Scientist: The target is the anti-sigma factor from a Chitinophagales bacterium: MTKTITQDNLIRYIYNELSAEEASLIEEALKADWESKELYEQLLDSKSQLDKVALQPKKILIDTILAYSRDTAPMEHSL

The starting nanobody is: EVQLLESGGGLVQPGGSLRLSCAASGRTSIIQAMGWFRQAPGKGREFVATINWDGSTTYYGDSVKGRFTISRDNSKNTAYLQMNSLRAEDTAVYYCAASTLPATPLTREDDYDYWGQGTQVTVSS

Modelled complex:
């Protein structure tokens, strides 16, 4: 199976939306791939900021994180 | 970016008790679990205990189960290890560790990303 970790997979891992088998693969890949690890930590920081305004439904929070993490440009029309 | 500071080590008699503290500072938003390992002279690091950051789940090494209790206070970003019924074989440097992974049980050194400098616990009469 590929060693590539996607941002979507990491967000699903953070919110316990992966199977135990999938989660184990993510955990092992994070130990081996520093780039994926950095992305994961950025996502944890983002989640921590969003949890501070944590009246949002879980789905909306996940979608917000995906939109935010995909967009690094200051001029973005969608989230 | 995460820094861990252990305290509470020292000299204690067999059968005694000691409480270790580990304060986390810096980028604590990424911490998902904290744990303790120990290293006796001439040995590798041995898993002692781990706790999920939300406090819901704990795991213990077989050699300390029933004698040690791990706990945490998130308002202080601090984990504690209560060590009771201490024995000579508990003599070691105790290391605090933090992981960006939730505890499922995180019993291996490579499950942990951040480490303290260690605190000496000596059990001797």
């Amino acid at each position: 199976m590929t060693k590539t970790i996607t941002q979507d997979n990491l967000i699903r891992y953070i919110y316990n939306e992966l199977s135990a088998e999938e989660a184990s693969l993510i955990e092992e890949a994070l130990k081996a791939d520093w780039e994926s690890k950095e992305l994961y930590e950025q996502l944890l920081d983002s989640k921590s900021q969003l949890d501070k305004v944590a009246l949002q439904p879980k789905k909306i929070l996940i979608d917000t994180i995906l939109a935010y993490s995909r967009d690094t440009a200051p001029m973005e029309h969608s989230l | 970016e995460v820094q861990l500071l252990e305290s509470g080590g020292g000299l204690v008699q067999p059968g005694g008790s000691l409480r270790l503290s580990c304060a986390a500072s810096g980028r604590t938003s990424i911490i998902q679990a904290m744990g303790w390992f120990r290293q006796a002279p001439g040995k590798g690091r041995e898993f002692v205990a781990t706790i999920n950051w939300d406090g819901s789940t704990t795991y213990y090494g077989d050699s300390v189960k029933g004698r040690f209790t791990i706990s945490r206070d998130n308002s202080k970003n601090t984990a504690y290890l209560q060590m009771n019924s201490l024995r000579a074989e508990d003599t070691a440097v105790y290391y605090c560790a933090a992981s960006t992974l939730p505890a499922t049980p995180l019993t291996r050194e490579d499950d942990y990303d951040y480490w303290g400098q260690g605190t000496q616990v000596t059990v001797s009469s």

Colleague: The structures and binding effects are all predicted rather than measured, so they may be mistaken.

Scientist: Numbering straight along each chain, I'd welcome your opinion on whether Pro102Tyr, in the binder's CDR3, pushes predicted affinity up or down.

Colleague: Neither direction, it seems. The proline rests against the target's Tyr13. Tyrosine keeps that contact and adds hydrogen bonds with the target's Tyr13, Asn16 and Glu27, but the binder's Leu101 slips off Tyr13. The gains and the loss may cancel, and the starting design stays the parent.

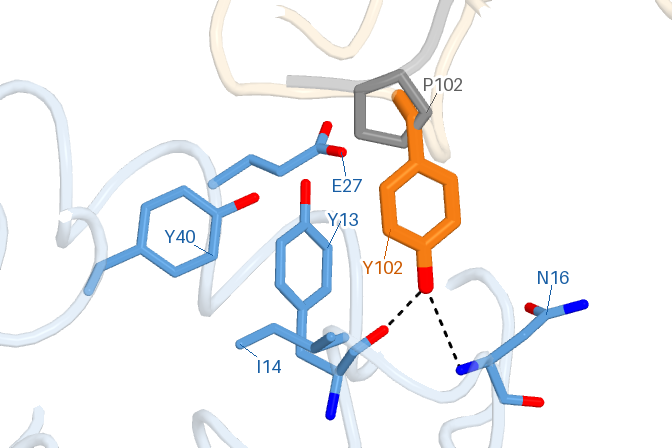
Pro102Tyr near the target's Tyr13, Asn16 and Glu27, with the old side chain gray, the new one orange and target residues blue. In every panel, a dashed line is a polar contact in that particular model; the discussion ignores those that don't recur across predictions.

Scientist: Is the target expected to be bound less tightly after Leu101Glu?

Colleague: Yes, far less tightly. This CDR3 leucine lies against the target's Tyr13 and Glu27, and with glutamate the binder has no reliably predicted placement. Trading a hydrophobic side chain for an acid beside another acid is a plausible cause.

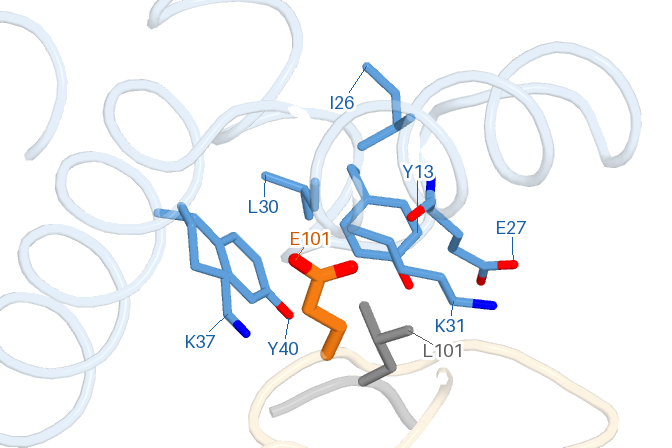
Leu101Glu laid onto the parent's pose, near the target's Tyr13, Glu27 and Leu30.

Scientist: Is predicted binding enhanced by Leu101Ser?

Colleague: No, diminished, and again the placement is uncertain. Serine brings no charge, so repulsion can't explain both results. I infer that leucine's nonpolar bulk against the target's Tyr13 and Glu27 matters in itself. Leu101 stays.

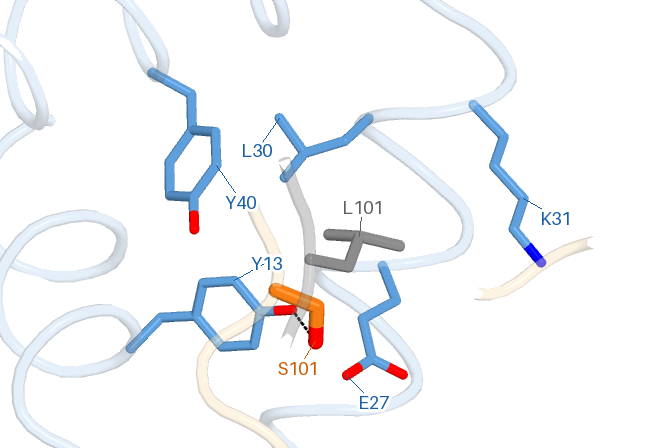
Leu101Ser with the target's Tyr13, Glu27 and Leu30.

Scientist: Is Pro102Met a neutral change as far as binding goes?

Colleague: No, it's predicted to be beneficial. Proline meets only the target's Tyr13, whereas methionine also reaches Ile14 and makes a backbone hydrogen bond to Tyr13. The binder's Ala103 gains a backbone bond to the target's Glu27, though Thr100 and Leu101 give up some packing. Tyrosine brings similar backbone bonds without a benefit, so the flexible, nonpolar reach to Ile14 probably makes the difference. This becomes the parent.

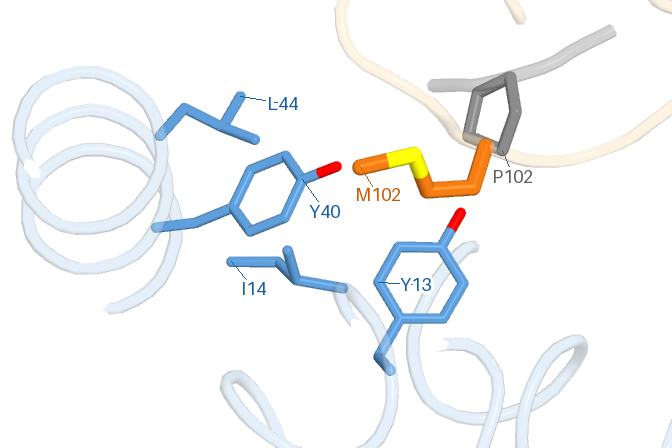
Pro102Met beside the target's Tyr13 and Ile14.

Scientist: Explain how Thr100Asp, also in CDR3, changes binding.

Colleague: It leaves predicted binding as is. Aspartate preserves threonine's backbone hydrogen bond to the target's Tyr40 and adds a salt bridge with Lys37. It also sits close to the target's Glu41, so repulsion may offset the attraction, and the binder's Arg108 loses a salt bridge to the target's Glu28. The parent keeps threonine.

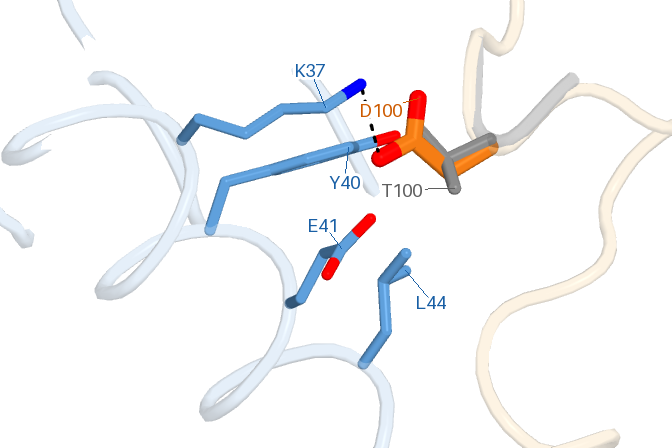
Thr100Asp among the target's Lys37, Tyr40 and Glu41.

Scientist: Label Asp113Ser as gain, loss or neutral with respect to binding.

Colleague: Neutral, as modelled. This CDR3 aspartate forms a salt bridge with the target's Lys37, which serine only grazes. The bridge seems to be worth little, as is common for charge pairs that compete with water. The swap isn't carried forward.

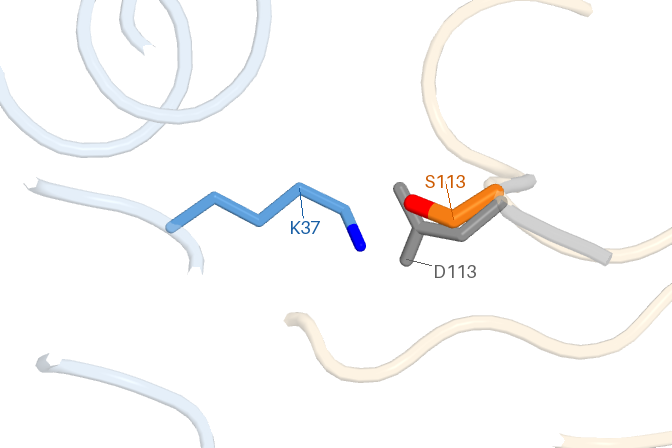
Asp113Ser opposite the target's Lys37.

Scientist: Would you say Asp110Tyr, nearby in that loop, pushes affinity up or down?

Colleague: Down, by prediction. Aspartate both touches the target's Lys31 and pairs with its charge. Tyrosine still touches it and makes a backbone hydrogen bond, but the salt bridge is gone. This charge pair appears to matter, and Asp110 stays.

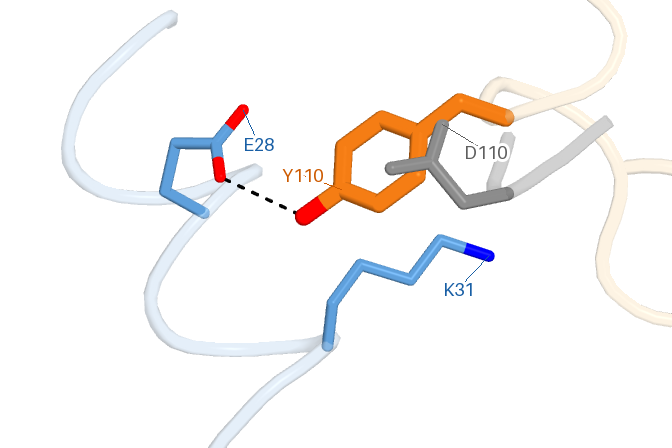
Asp110Tyr near the target's Glu28 and Lys31.

Scientist: Will the target be bound less tightly after Ile30Met, in CDR1?

Colleague: Yes, the model says less tightly. Both side chains sit against the target's Glu41 and Leu44, although the binder's Arg27 loses its packing on Glu41. The contacts hardly explain the drop; perhaps a branched side chain fits more snugly. The parent is unchanged.

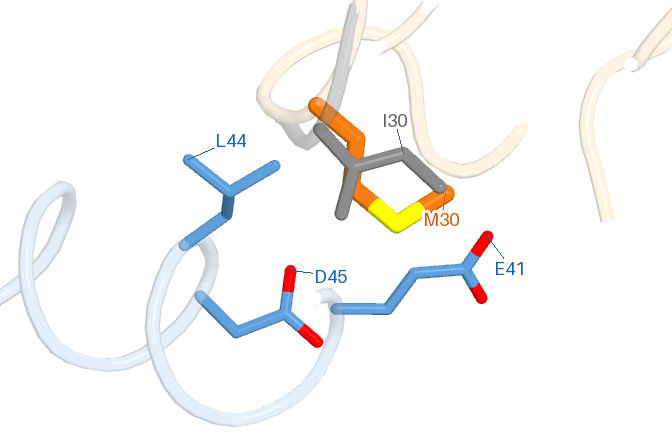
Ile30Met against the target's Glu41, Leu44 and Asp45.

Scientist: Does Ala103Arg, in CDR3, enhance binding?

Colleague: Yes, predicted binding is enhanced. Alanine offers the target's Glu27 only a backbone hydrogen bond. Arginine lies along that glutamate and forms a salt bridge with it, so its length and positive charge both seem useful. The binder's Thr100 also gains contact with the target's Leu44. This is the new parent, carrying Met102 and Arg103.

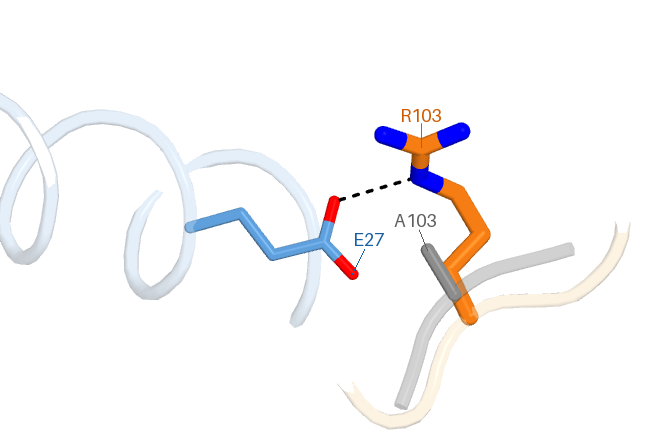
Ala103Arg beside the target's Glu27.

Scientist: Is Thr100Ile neutral for binding?

Colleague: No, it's predicted to be detrimental. In this parent, threonine hydrogen bonds to the target's Lys37 and touches Leu44. Isoleucine loses both, though it keeps the backbone bond to the target's Tyr40 and presses against Lys37, Tyr40 and Glu41. Since aspartate is tolerated, I suspect this spot between charged residues prefers a small polar side chain. Threonine stays.

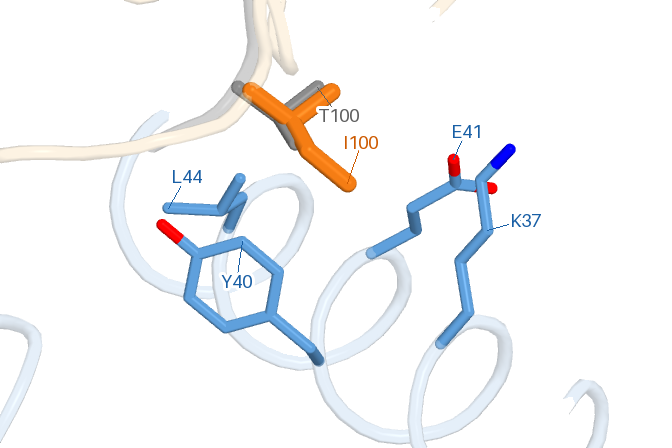
Thr100Ile among the target's Lys37, Tyr40, Glu41 and Leu44.

Scientist: Briefly, how does Arg108Ala change binding?

Colleague: Computed binding stays as it is. This CDR3 arginine sits near the target's Lys31, positive against positive, and alanine makes no lasting contact. The binder's Arg27 gains a salt bridge to the target's Asp45, yet nothing improves overall. The repulsion is presumably mild, and the swap isn't adopted.

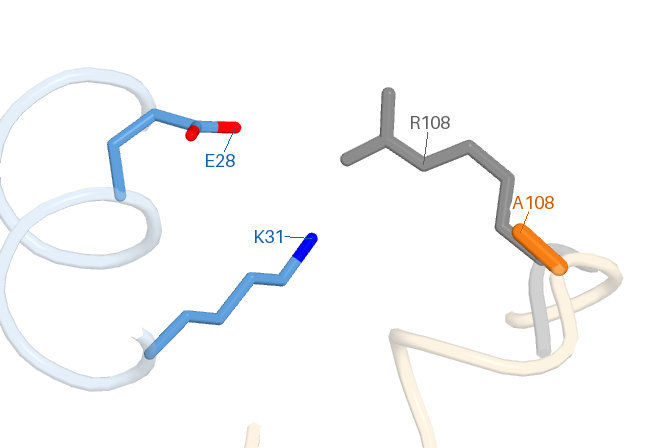
Arg108Ala near the target's Glu28 and Lys31.

Scientist: How would you label Arg103Leu: gain, loss or neutral?

Colleague: A large predicted loss. Arginine's salt bridge and packing with the target's Glu27 disappear, and leucine merely brushes Tyr13, Ala23 and Glu27. The binder's Thr100 also comes off the target's Leu44. A hydrocarbon side chain seems a poor partner for the acid, so arginine stays.

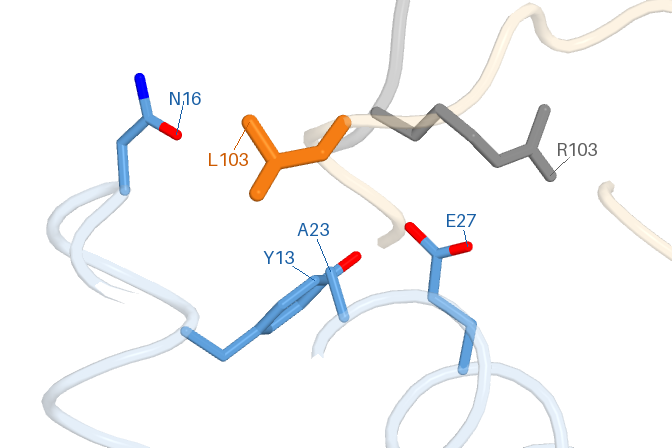
Arg103Leu near the target's Tyr13, Ala23 and Glu27.

Scientist: And does Arg103Asn move affinity up or down?

Colleague: Down, in the prediction. Asparagine makes only a backbone hydrogen bond to the target's Glu27, in place of arginine's salt bridge and packing. Polarity alone doesn't appear to be enough, which points again to charge and reach. The parent stands.

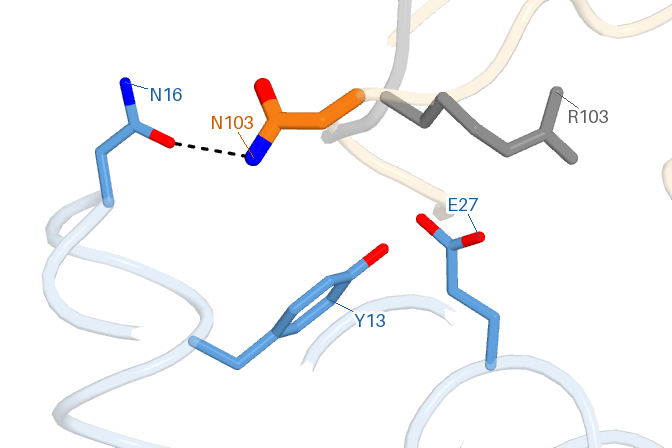
Arg103Asn near the target's Tyr13, Asn16 and Glu27.

Scientist: Will the target be held less tightly after Asp113Asn?

Colleague: No, about equally tightly, as modelled. Asparagine gives up the salt bridge and scarcely meets the target's Lys37, while the binder's Tyr114 picks up a hydrogen bond to that lysine. As with serine, the charge looks dispensable. The parent doesn't change.

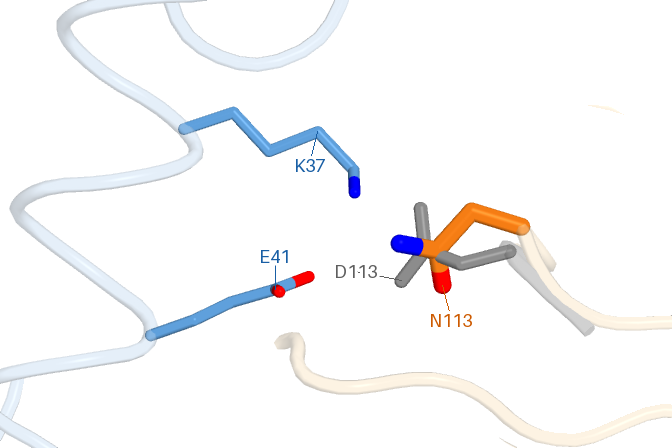
Asp113Asn near the target's Lys37 and Glu41.

Scientist: Is binding enhanced by Ile30Leu in the binder?

Colleague: No, it's predicted to be essentially unaltered. Leucine covers the target's Glu41 and Leu44 just as isoleucine does. That fits the idea that a branched hydrophobic residue suits this spot better than unbranched methionine. Isoleucine is retained.

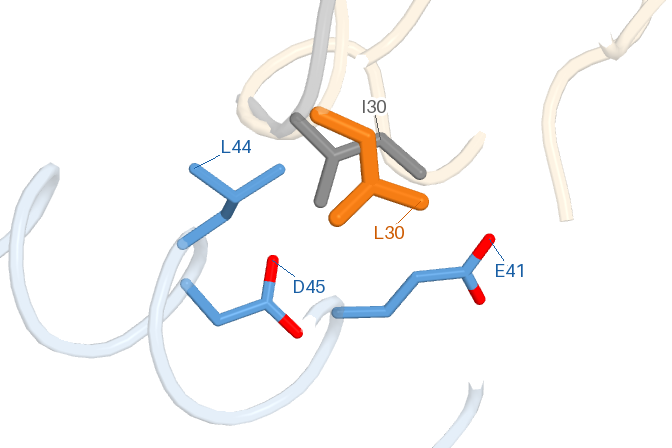
Ile30Leu against the target's Glu41, Leu44 and Asp45.

Scientist: Is Asp113Phe a neutral change?

Colleague: No, the prediction is that it's beneficial. The salt bridge to the target's Lys37 gives way to a ring lying against Leu30, Lys31 and Lys37. Lysine has a long hydrocarbon stem, so these residues can offer a nonpolar surface. The binder's Thr100 and Tyr114 also gain hydrogen bonds, to the target's Glu41 and Lys37 respectively. Serine and asparagine remove the charge without a benefit, so I credit the ring. This becomes the parent.

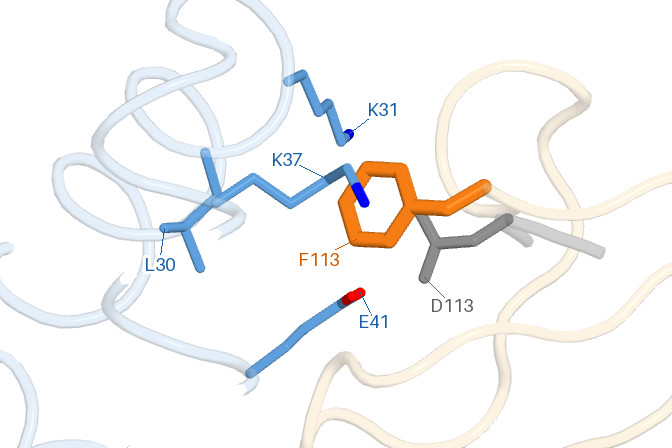
Asp113Phe against the target's Leu30, Lys31 and Lys37.

Scientist: What does Arg108Asn do to binding?

Colleague: It leaves predicted binding where it is. Asparagine removes the positive charge near the target's Lys31 but finds no stable partner. Like alanine, it suggests this position contributes little. Arg108 remains.

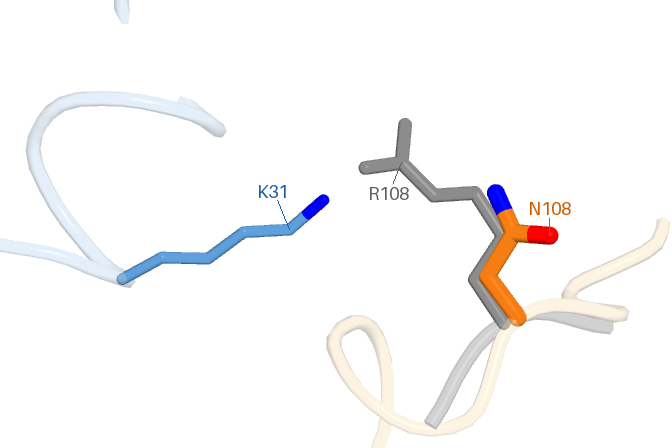
Arg108Asn near the target's Lys31.

Scientist: With Phe113 now in the parent, is Arg103Leu a gain, a loss or neutral?

Colleague: A predicted loss, though less severe than before. This time leucine touches the target's Glu27 and bonds to it through the backbone, and the binder's Leu101 reaches the target's Leu30. The swap also removes a like charge near the target's Lys31, but apparently none of this replaces the salt bridge. Arginine stays.

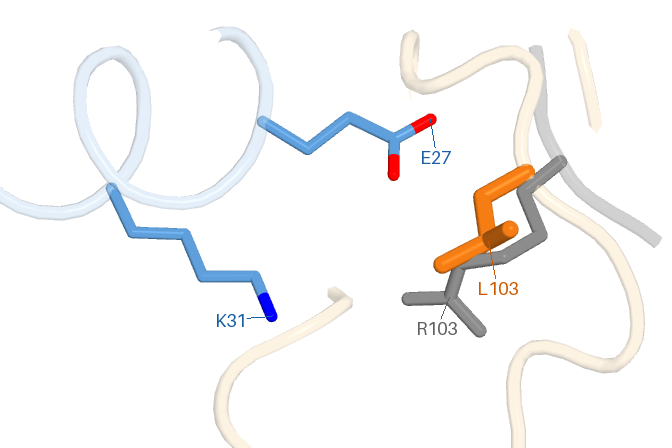
Arg103Leu with the target's Glu27 and Lys31.

Scientist: What's your view of Asp111Asn, in CDR3: affinity up or down?

Colleague: Down, according to the model. Aspartate forms a salt bridge with the target's Lys31, and asparagine makes only glancing contact. The two are nearly the same shape, so the missing charge is the likely cause. Asp111 stays.

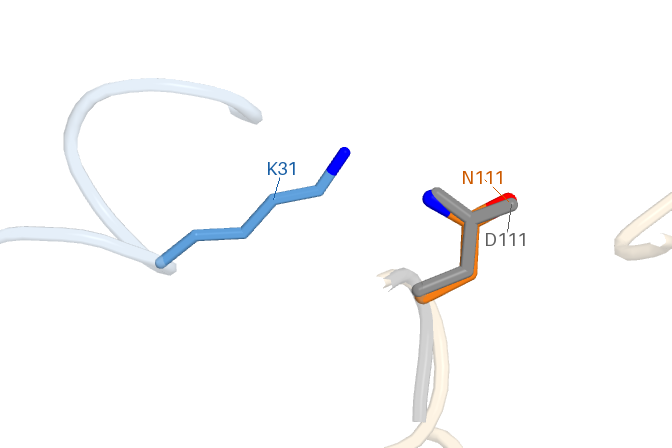
Asp111Asn opposite the target's Lys31.

Scientist: Which design comes out best overall?

Colleague: The one carrying Pro102Met, Ala103Arg and Asp113Phe. It is predicted to bind far better than the starting design, with a confidently modelled interface.

Its sequence is: EVQLLESGGGLVQPGGSLRLSCAASGRTSIIQAMGWFRQAPGKGREFVATINWDGSTTYYGDSVKGRFTISRDNSKNTAYLQMNSLRAEDTAVYYCAASTLMRTPLTREDDYFYWGQGTQVTVSS

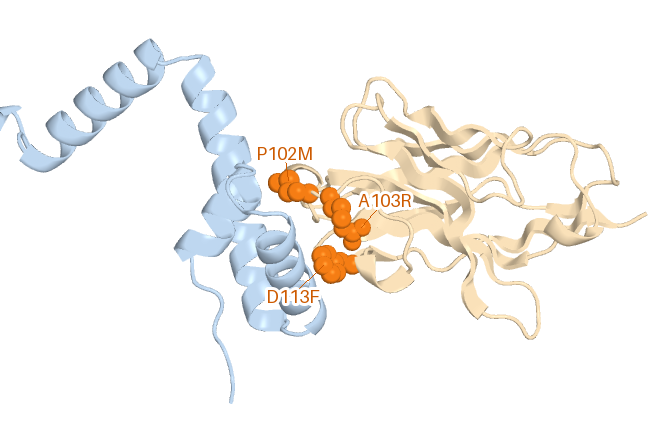
The final complex, with the target pale blue, the binder pale orange and the side chains that differ from the start as orange spheres.

Scientist: So what does this target want from a binder?

Colleague: The predictions favor a CDR3 that matches both the nonpolar patches and selected charges on the target's helices. For packing, they favor the binder's Leu101 beside the target's Glu27, Met102 on Tyr13 and Ile14, and Phe113 across Leu30 and the neighboring lysines. For charge, they favor the binder's Arg103 facing the target's Glu27, and both Asp110 and Asp111 facing Lys31. Binder position 100 suits a small polar residue near the target's Lys37 and Glu41, while position 30 in CDR1 suits isoleucine or leucine against the target's Leu44. Position 108 tolerates change.

The swaps to avoid, by these predictions, put a small polar or acidic residue at binder position 101, remove the charge at 103, 110 or 111, or place isoleucine at 100 or methionine at 30. Salt bridges need judging individually: those to the target's Glu27 and Lys31 appear valuable, while beside Lys37 an aromatic ring is predicted to serve better.